Design review: a 64-residue minibinder against a GIY-YIG domain-containing protein from Bacteroidota

The surface this binder covers is mostly helical: two stretches of target helix lie side by side, greasy along the middle and dotted with charge, with the edge of a few strands at one end. The target is a GIY-YIG domain-containing protein from Bacteroidota, a family best known for its nucleases, and the chain shown may be one domain of a longer protein.

Target sequence: MKLDTVDILGQSEKFLLKAARQISKITINPLAEVSFHSSEFRNKVILKDYSDKIPQSKRPLIYIISLQTKAVLPALIRNFEEYHRTNIQRTKNVDRVNLARHNKTASKVLYVGSSTTDFRTRIKNHLGTEGIRTYSMHLCKWDNGLDYNLNISAFELIGENTEKIDRFLVEIIEQQFWEELRPVFGKKSGL

Starting binder sequence: MSLEELRRREDRLLRRLERLEAEYEAGGGNNPELRRAVIAAVREYIEAVFEVIREQVRELRRRQ

Structure prediction before any mutation:
Amino acid sequence: MKLDTVDILGQSEKFLLKAARQISKITINPLAEVSFHSSEFRNKVILKDYSDKIPQSKRPLIYIISLQTKAVLPALIRNFEEYHRTNIQRTKNVDRVNLARHNKTASKVLYVGSSTTDFRTRIKNHLGTEGIRTYSMHLCKWDNGLDYNLNISAFELIGENTEKIDRFLVEIIEQQFWEELRPVFGKKSGL
Amino acid sequence: MSLEELRRREDRLLRRLERLEAEYEAGGGNNPELRRAVIAAVREYIEAVFEVIREQVRELRRRQ
């Protein structure tokens, strides 16, 4: 079997050009913004009320989870690092919480992510109130009762003529949000 | 640079890319200098698209 490396490179450039043209026609549209206090995460009735305020969308979403202020960030990071040390030493993998990576950045933005299916469940994963196996922040597992306010902003991606957007394009756009916002937690999309 | 200026630059780079592609194909599709120019123009256009996205994110941040 012969490998034509020049042709493969040319095909790759055409693929990227096609993706760029598609992205330039995608609209980023604000969908929802919700703010609440960290004590409210732990109240299921209050959490359900906030979750119900998030509109259902069949479109891909990019979302941003932020602190209202940076004042609590040093304490929050300290609690995370302490919990992380204990978490990685658990002897059974099934007991380990799948924690988002801590980045060395001092930003009000805690996390940037995307969702194509169940955004409400994704938010609960980040709050730490819904399981331990999904990669997310799991705030309630380690914030140790600190008082802070979160803002959650969600944006719809709307394709040209409302056509479906390939997940690959959503991830590229998410990377640009990530690069611009430099979140404290979470990895850059791994395309 | 403003979002409007970045979009104009993106459009200008796309039109330049299209002219270079047409010249390359009109010449038989085997001129290596024109092929290199086309590839460079593709890269410039892709970078311009990303800059537009990042400026959109910055504008969305300012409104919040």

On the target, the first helical stretch offers E13, L16, L17, A20, R21, I23 and S24, and the second offers I172, I173, Q176, F177, E180 and L181. The strands add I28, E33, I64, N151, S153 and F155. The starting binder is a helical hairpin. Its helix 2 does most of the work, with Y45, I46, V49, F50, I53, V57 and L60 forming a long hydrophobic stripe, while R43, R54 and R58 reach polar or acidic target groups. Helix 1 contributes less, mainly through L17 and E18. Every structure and every verdict below comes from computation; nothing here has been measured in an assay. The working design is the best design so far, and at the outset it is the starting binder.

1. Variant E21L is annotated, by prediction, as affinity-lowering, so the working design stays as it is. E21 lies in helix 1 of the binder and makes only slight contact with target L17 and R21. With L21 the complex is no longer modelled with confidence, so its new contacts can't be read. A likely reason is charge: leucine removes an acid that sits near the basic R21.

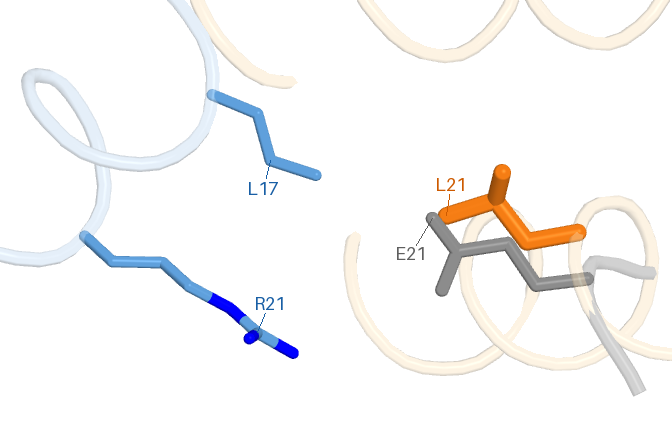
Close-up of E21L, with the old side chain in gray, the new one in orange and target residues L17 and R21 in blue. Throughout, dashed lines are the polar contacts of just the one model drawn; the text follows the consensus of the predictions, so the two can differ.

2. Against the working design, the pair F50Q and L60T is predicted to leave a much poorer binder, and neither mutation is kept. Both positions are in helix 2. F50 rests against target I172 and Q176, and L60 against F155. After the change the model can't settle on a placement for the binder. Swapping two hydrophobic side chains for polar ones probably costs greasy contact, but the variant doesn't show which loss matters more.

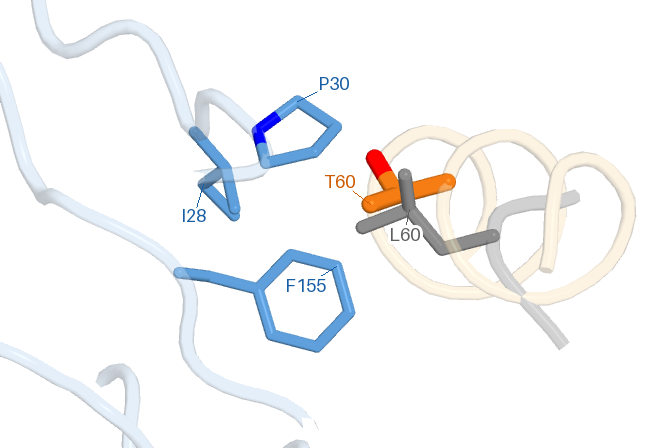
Close-up of L60T, with target residues I28, P30 and F155.

3. It is E10A that is being evaluated here, and the resulting binder is predicted to be far looser on the target than the working design, which therefore stands. E10, near the start of helix 1, has only a light contact with target S24. Alanine removes the acidic, polar end of the side chain, and the modelled complex loses its confidence. So slight a contact doesn't explain so large a drop.

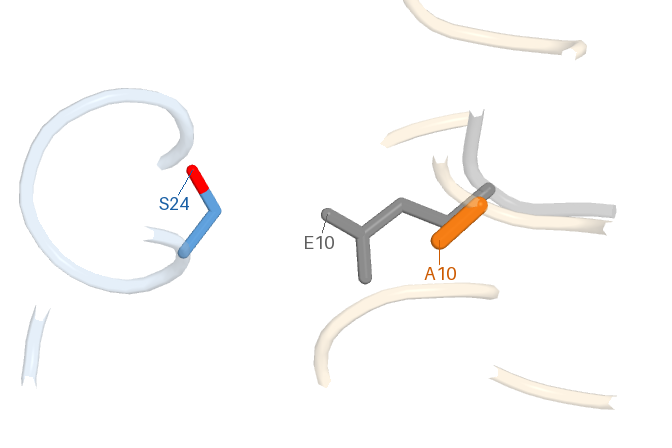
Close-up of E10A, with target residue S24.

4. The double mutation R54N and Q64K is likely, relative to the working design, to be strongly detrimental to binding the target, and it is dropped. R54, in helix 2, hydrogen-bonds to target Q176. Q64, in the tail after that helix, hydrogen-bonds to S153. Neither replacement has a reliable modelled position. Losing both polar contacts may contribute, though the two effects can't be separated.

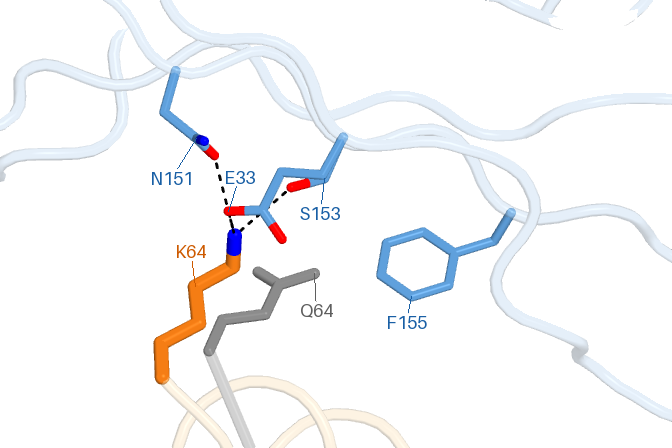
Close-up of Q64K, with target residues E33, N151, S153 and F155.

5. Honestly, the L14N and R43Y double mutant looks like an improvement on prediction, and both mutations enter the working design. In helix 1, L14 only grazes target R21, whereas N14 hydrogen-bonds to it. In helix 2, R43 gives up a salt bridge with E13, and Y43 keeps no more than a light contact there. The new polar contact to R21 may help, but the mutations arrive together and neither can claim the gain.

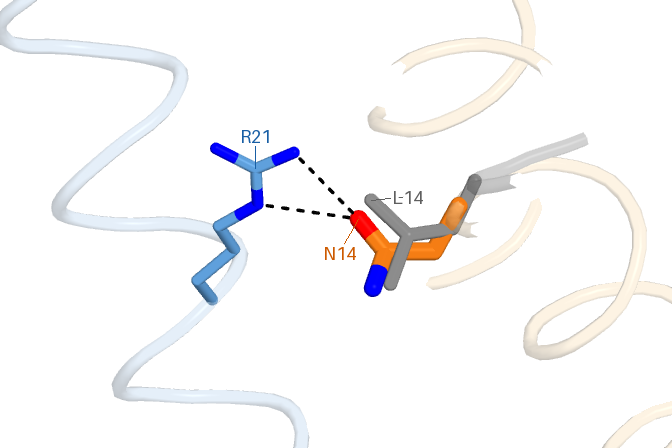
Close-up of L14N, with target residue R21.

6. As a result of Y45E, affinity toward the target is predicted to be lost, and by a wide margin, so Y45 stays. This helix 2 tyrosine lies across target L17, A20 and R21. An acid might seem a fair partner for R21, yet the binder with E45 has no dependable modelled placement. The likely cost is the broad aromatic face, which covers L17 and A20 in a way a small charged group can't.

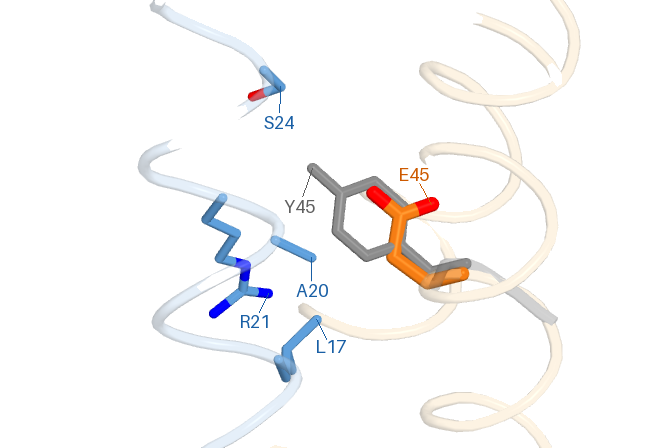
Close-up of Y45E, with target residues L17, A20, R21 and S24.

7. Variant I53V is annotated as affinity-preserving, again by prediction, and the working design is left unchanged. I53 sits in helix 2 against target I23, I173 and Q176. The slightly smaller V53 keeps only the Q176 contact, while V49 now reaches A20 and Q56 reaches I28. Those neighboring gains may offset the loss, and valine is still hydrophobic.

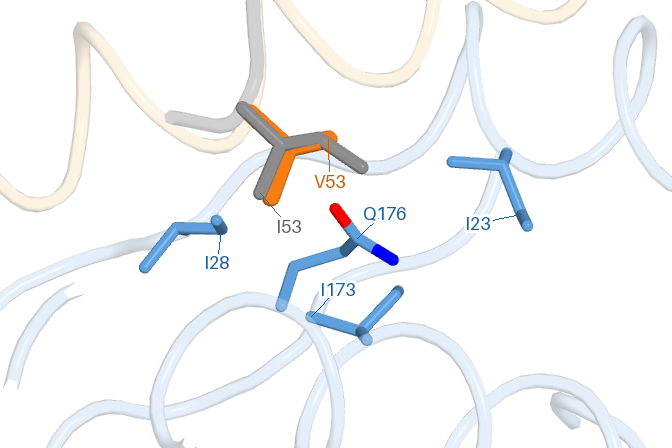
Close-up of I53V, with target residues I23, I28, I173 and Q176.

8. Against the working design, Q64Y is predicted to leave the binder about as good as before, and it isn't carried forward. In the working design, Q64 in the C-terminal tail lightly touches target S153. Y64 lies against I64 and hydrogen-bonds to S153, and its backbone hydrogen-bonds to K108. Meanwhile binder R61 loses a hydrogen bond to the backbone of E180. The gains at the tail may be balanced by that loss.

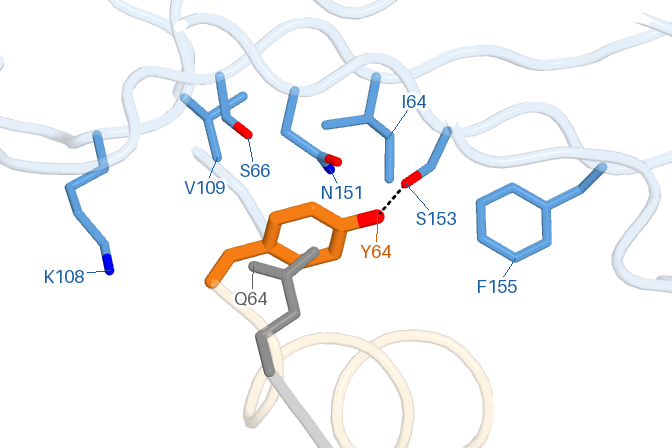
Close-up of Q64Y, with the old binder laid onto the new pose and target residues I64, S66, K108, V109, N151, S153 and F155.

9. It is R58G that is being evaluated, and the resulting binder is predicted to be looser on the target than the working design, so R58 remains. This helix 2 arginine lies along target E180 and forms a salt bridge with it. G58 has no side chain to do either, and only a trace of contact is left. Loss of the opposite charge facing E180 is the likely reason.

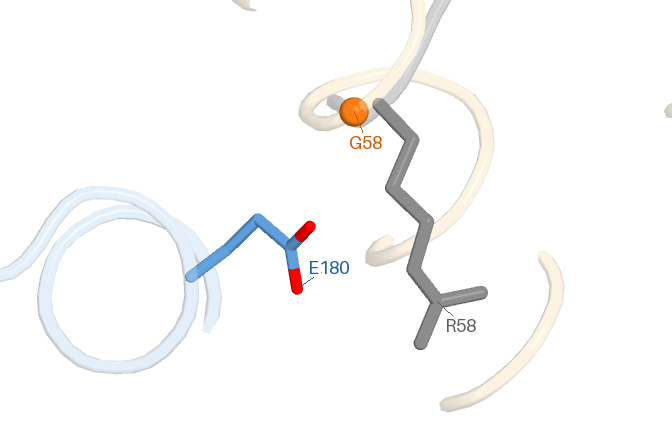
Close-up of R58G, with target residue E180.

10. The pair R54N and V57Y is likely, relative to the working design, to be detrimental to binding the target, and neither mutation is kept. In helix 2, R54 hydrogen-bonds to target Q176 and lies against Q176 and E180; N54 just brushes Q176. V57 covers F177, E180 and L181, and Y57 keeps all three while adding I64 and F155. I53 and Q56 also gain contacts to I28, and V49 gains one to A20, but R61 loses its hydrogen bond to the backbone of E180. More contact overall doesn't bring a better prediction. The shortened, uncharged residue at 54 may be to blame, but no variant tests either mutation alone.

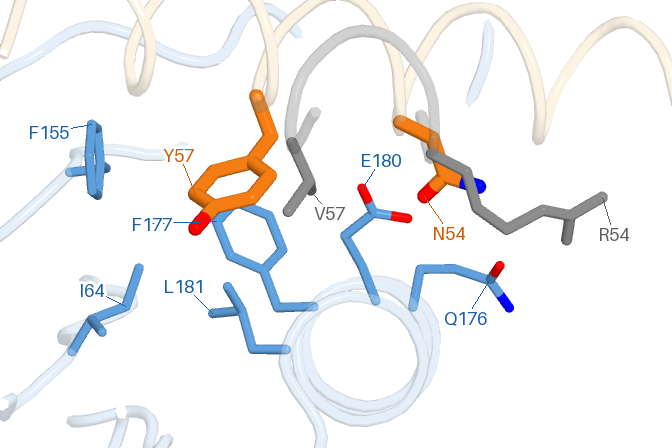
Close-up of V57Y and R54N, with target residues I64, F155, Q176, F177, E180 and L181.

11. Honestly, the L60F mutant looks like an improvement on prediction, and F60 joins the working design. Position 60 is near the end of helix 2, where L60 rests on target F155. F60 keeps that contact and extends to I64 and S153, while binder I53 picks up I28. A larger aromatic side chain plausibly suits this patch, which is itself built around an aromatic residue.

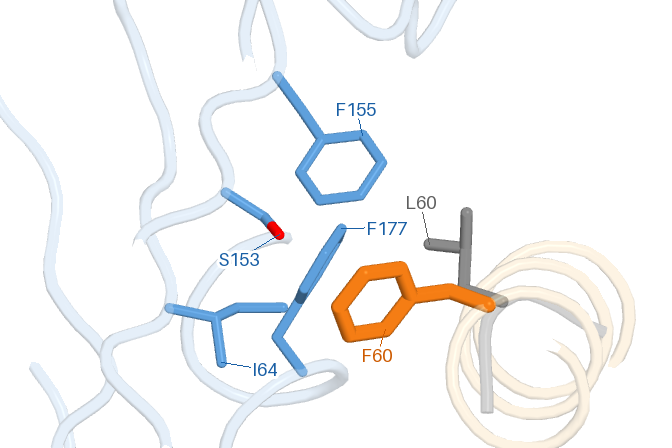
Close-up of L60F, with target residues I64, S153, F155 and F177.

12. As a result of F50Y, affinity toward the target is predicted to be lost, so F50 is retained. Both F50 and Y50 sit against target I172 and Q176 from the middle of helix 2, and the only listed loss is I53's contact with I28. The mutation adds a single hydroxyl, and that extra polarity may be unwelcome beside I172. The contacts themselves explain little of the drop.

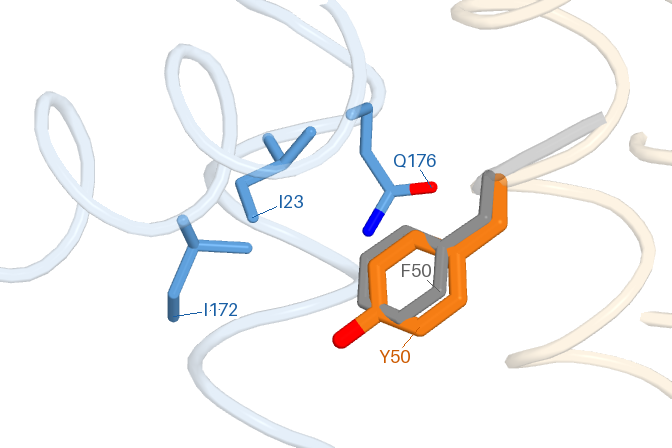
Close-up of F50Y, with target residues I23, I172 and Q176.

13. Variant E10D is annotated as affinity-lowering on prediction, and E10 stays. In the working design this helix 1 glutamate hydrogen-bonds to target S24. D10 carries the same charge but holds no lasting contact with the target. Its side chain is shorter, so reach is the likely problem.

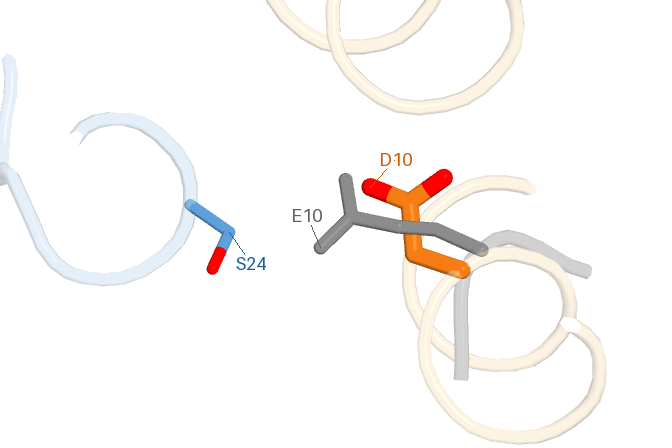
Close-up of E10D, with target residue S24.

14. Against the working design, E18D is predicted to leave the binder essentially unchanged, and it isn't adopted. E18, in helix 1, has a faint contact with target R21, while its neighbor E21 forms a salt bridge there. D18 makes its own salt bridge with R21, but E21 loses the one it had. One acid appears to take over from the other, which fits a flat result.

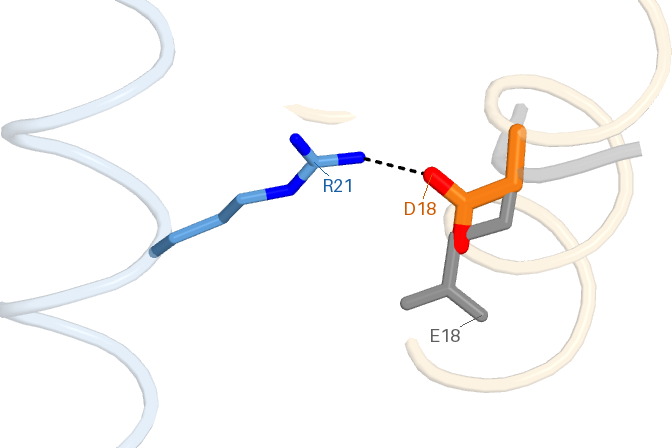
Close-up of E18D, with target residue R21.

15. It is I46M that is being evaluated, and the resulting binder is predicted to be looser on the target than the working design, which keeps I46. This helix 2 residue sits against target L16, and M46 does the same. Both side chains are hydrophobic, and the contacts give no explanation for the decline.

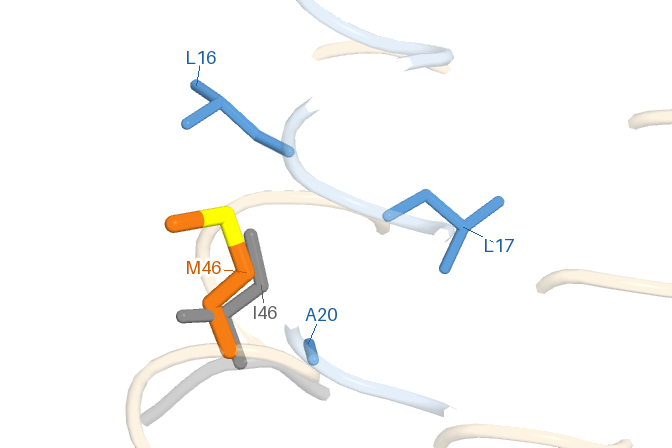
Close-up of I46M, with target residues L16, L17 and A20.

16. I39S is likely, relative to the working design, to be beneficial for binding the target, and S39 is carried forward. I39, near the start of helix 2, lies against target E13, an awkward match of greasy and charged groups. S39 hydrogen-bonds to E13 instead, and binder V42 now rests on E13 as well. A small polar side chain probably suits this acidic spot better.

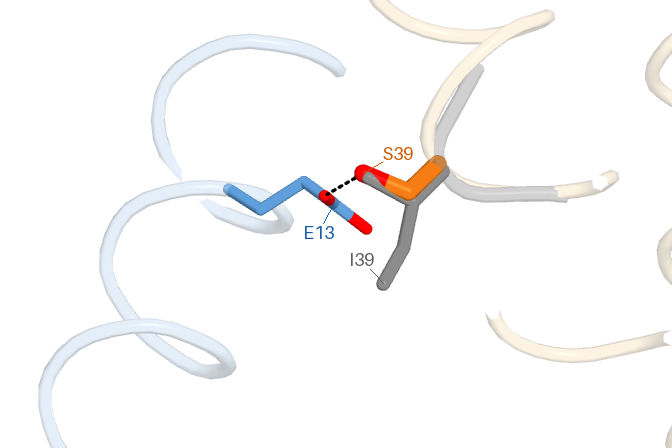
Close-up of I39S, with target residue E13.

17. Honestly, the E21D and Y45H double mutant looks like a large step backward on prediction, and neither mutation is kept. In helix 1, E21 has a salt bridge with target R21; D21 loses it and only skims L17. In helix 2, Y45 covers L17, A20 and R21, while H45 has just weak contact with A20, R21 and S24. V42 also drops its contact with E13. Losing the salt bridge and the aromatic cover together may explain the fall, but the shares can't be divided.

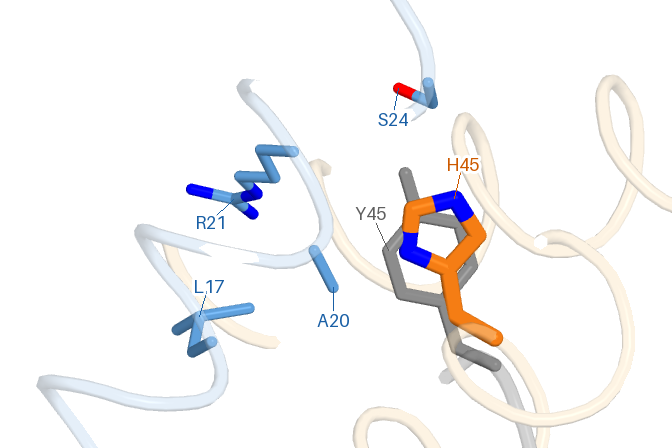
Close-up of Y45H, with target residues L17, A20, R21 and S24.

The best design overall is the starting binder with L14N, R43Y, I39S and L60F, and it is predicted to be far better than the start.

Final binder sequence: MSLEELRRREDRLNRRLERLEAEYEAGGGNNPELRRAVSAAVYEYIEAVFEVIREQVREFRRRQ

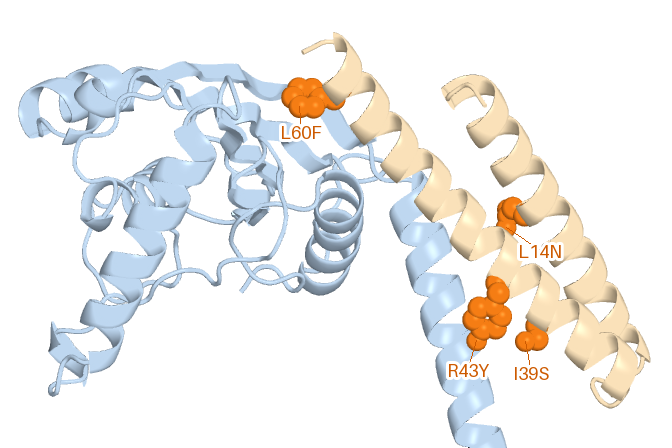
The whole final complex, with the target in pale blue, the binder in pale orange and the side chains that differ from the start as orange spheres.

What this target wants, as far as the predictions go, is a hydrophobic stripe on helix 2 with well-placed charge around it. At position 60 they favor phenylalanine over leucine, to cover I64, S153 and F155. At 50 they favor phenylalanine over tyrosine, beside I172 and Q176. Y45 needs its aromatic face over L17 and A20: glutamate fails there, and histidine fares badly too, though only alongside E21D. I46 is preferred to methionine, while position 53 accepts isoleucine or valine.

Around the stripe, charge and reach matter. The predictions favor arginine at 58 to face E180, and glutamate at 10, where alanine and even aspartate do worse. An acid near R21 looks useful: E21 is better than leucine, and position 18 takes glutamate or aspartate equally. Facing E13, serine at 39 is favored over isoleucine. N14 and Y43 help as a pair, with their separate roles unknown. Keeping R54 is prudent, since both variants with N54 decline, but each carries a second mutation. The tail at 64 tolerates glutamine or tyrosine.

The things to avoid are polar replacements in the greasy stripe, shortened acids where reach counts, and the assumption that more contacts always mean a better predicted binder.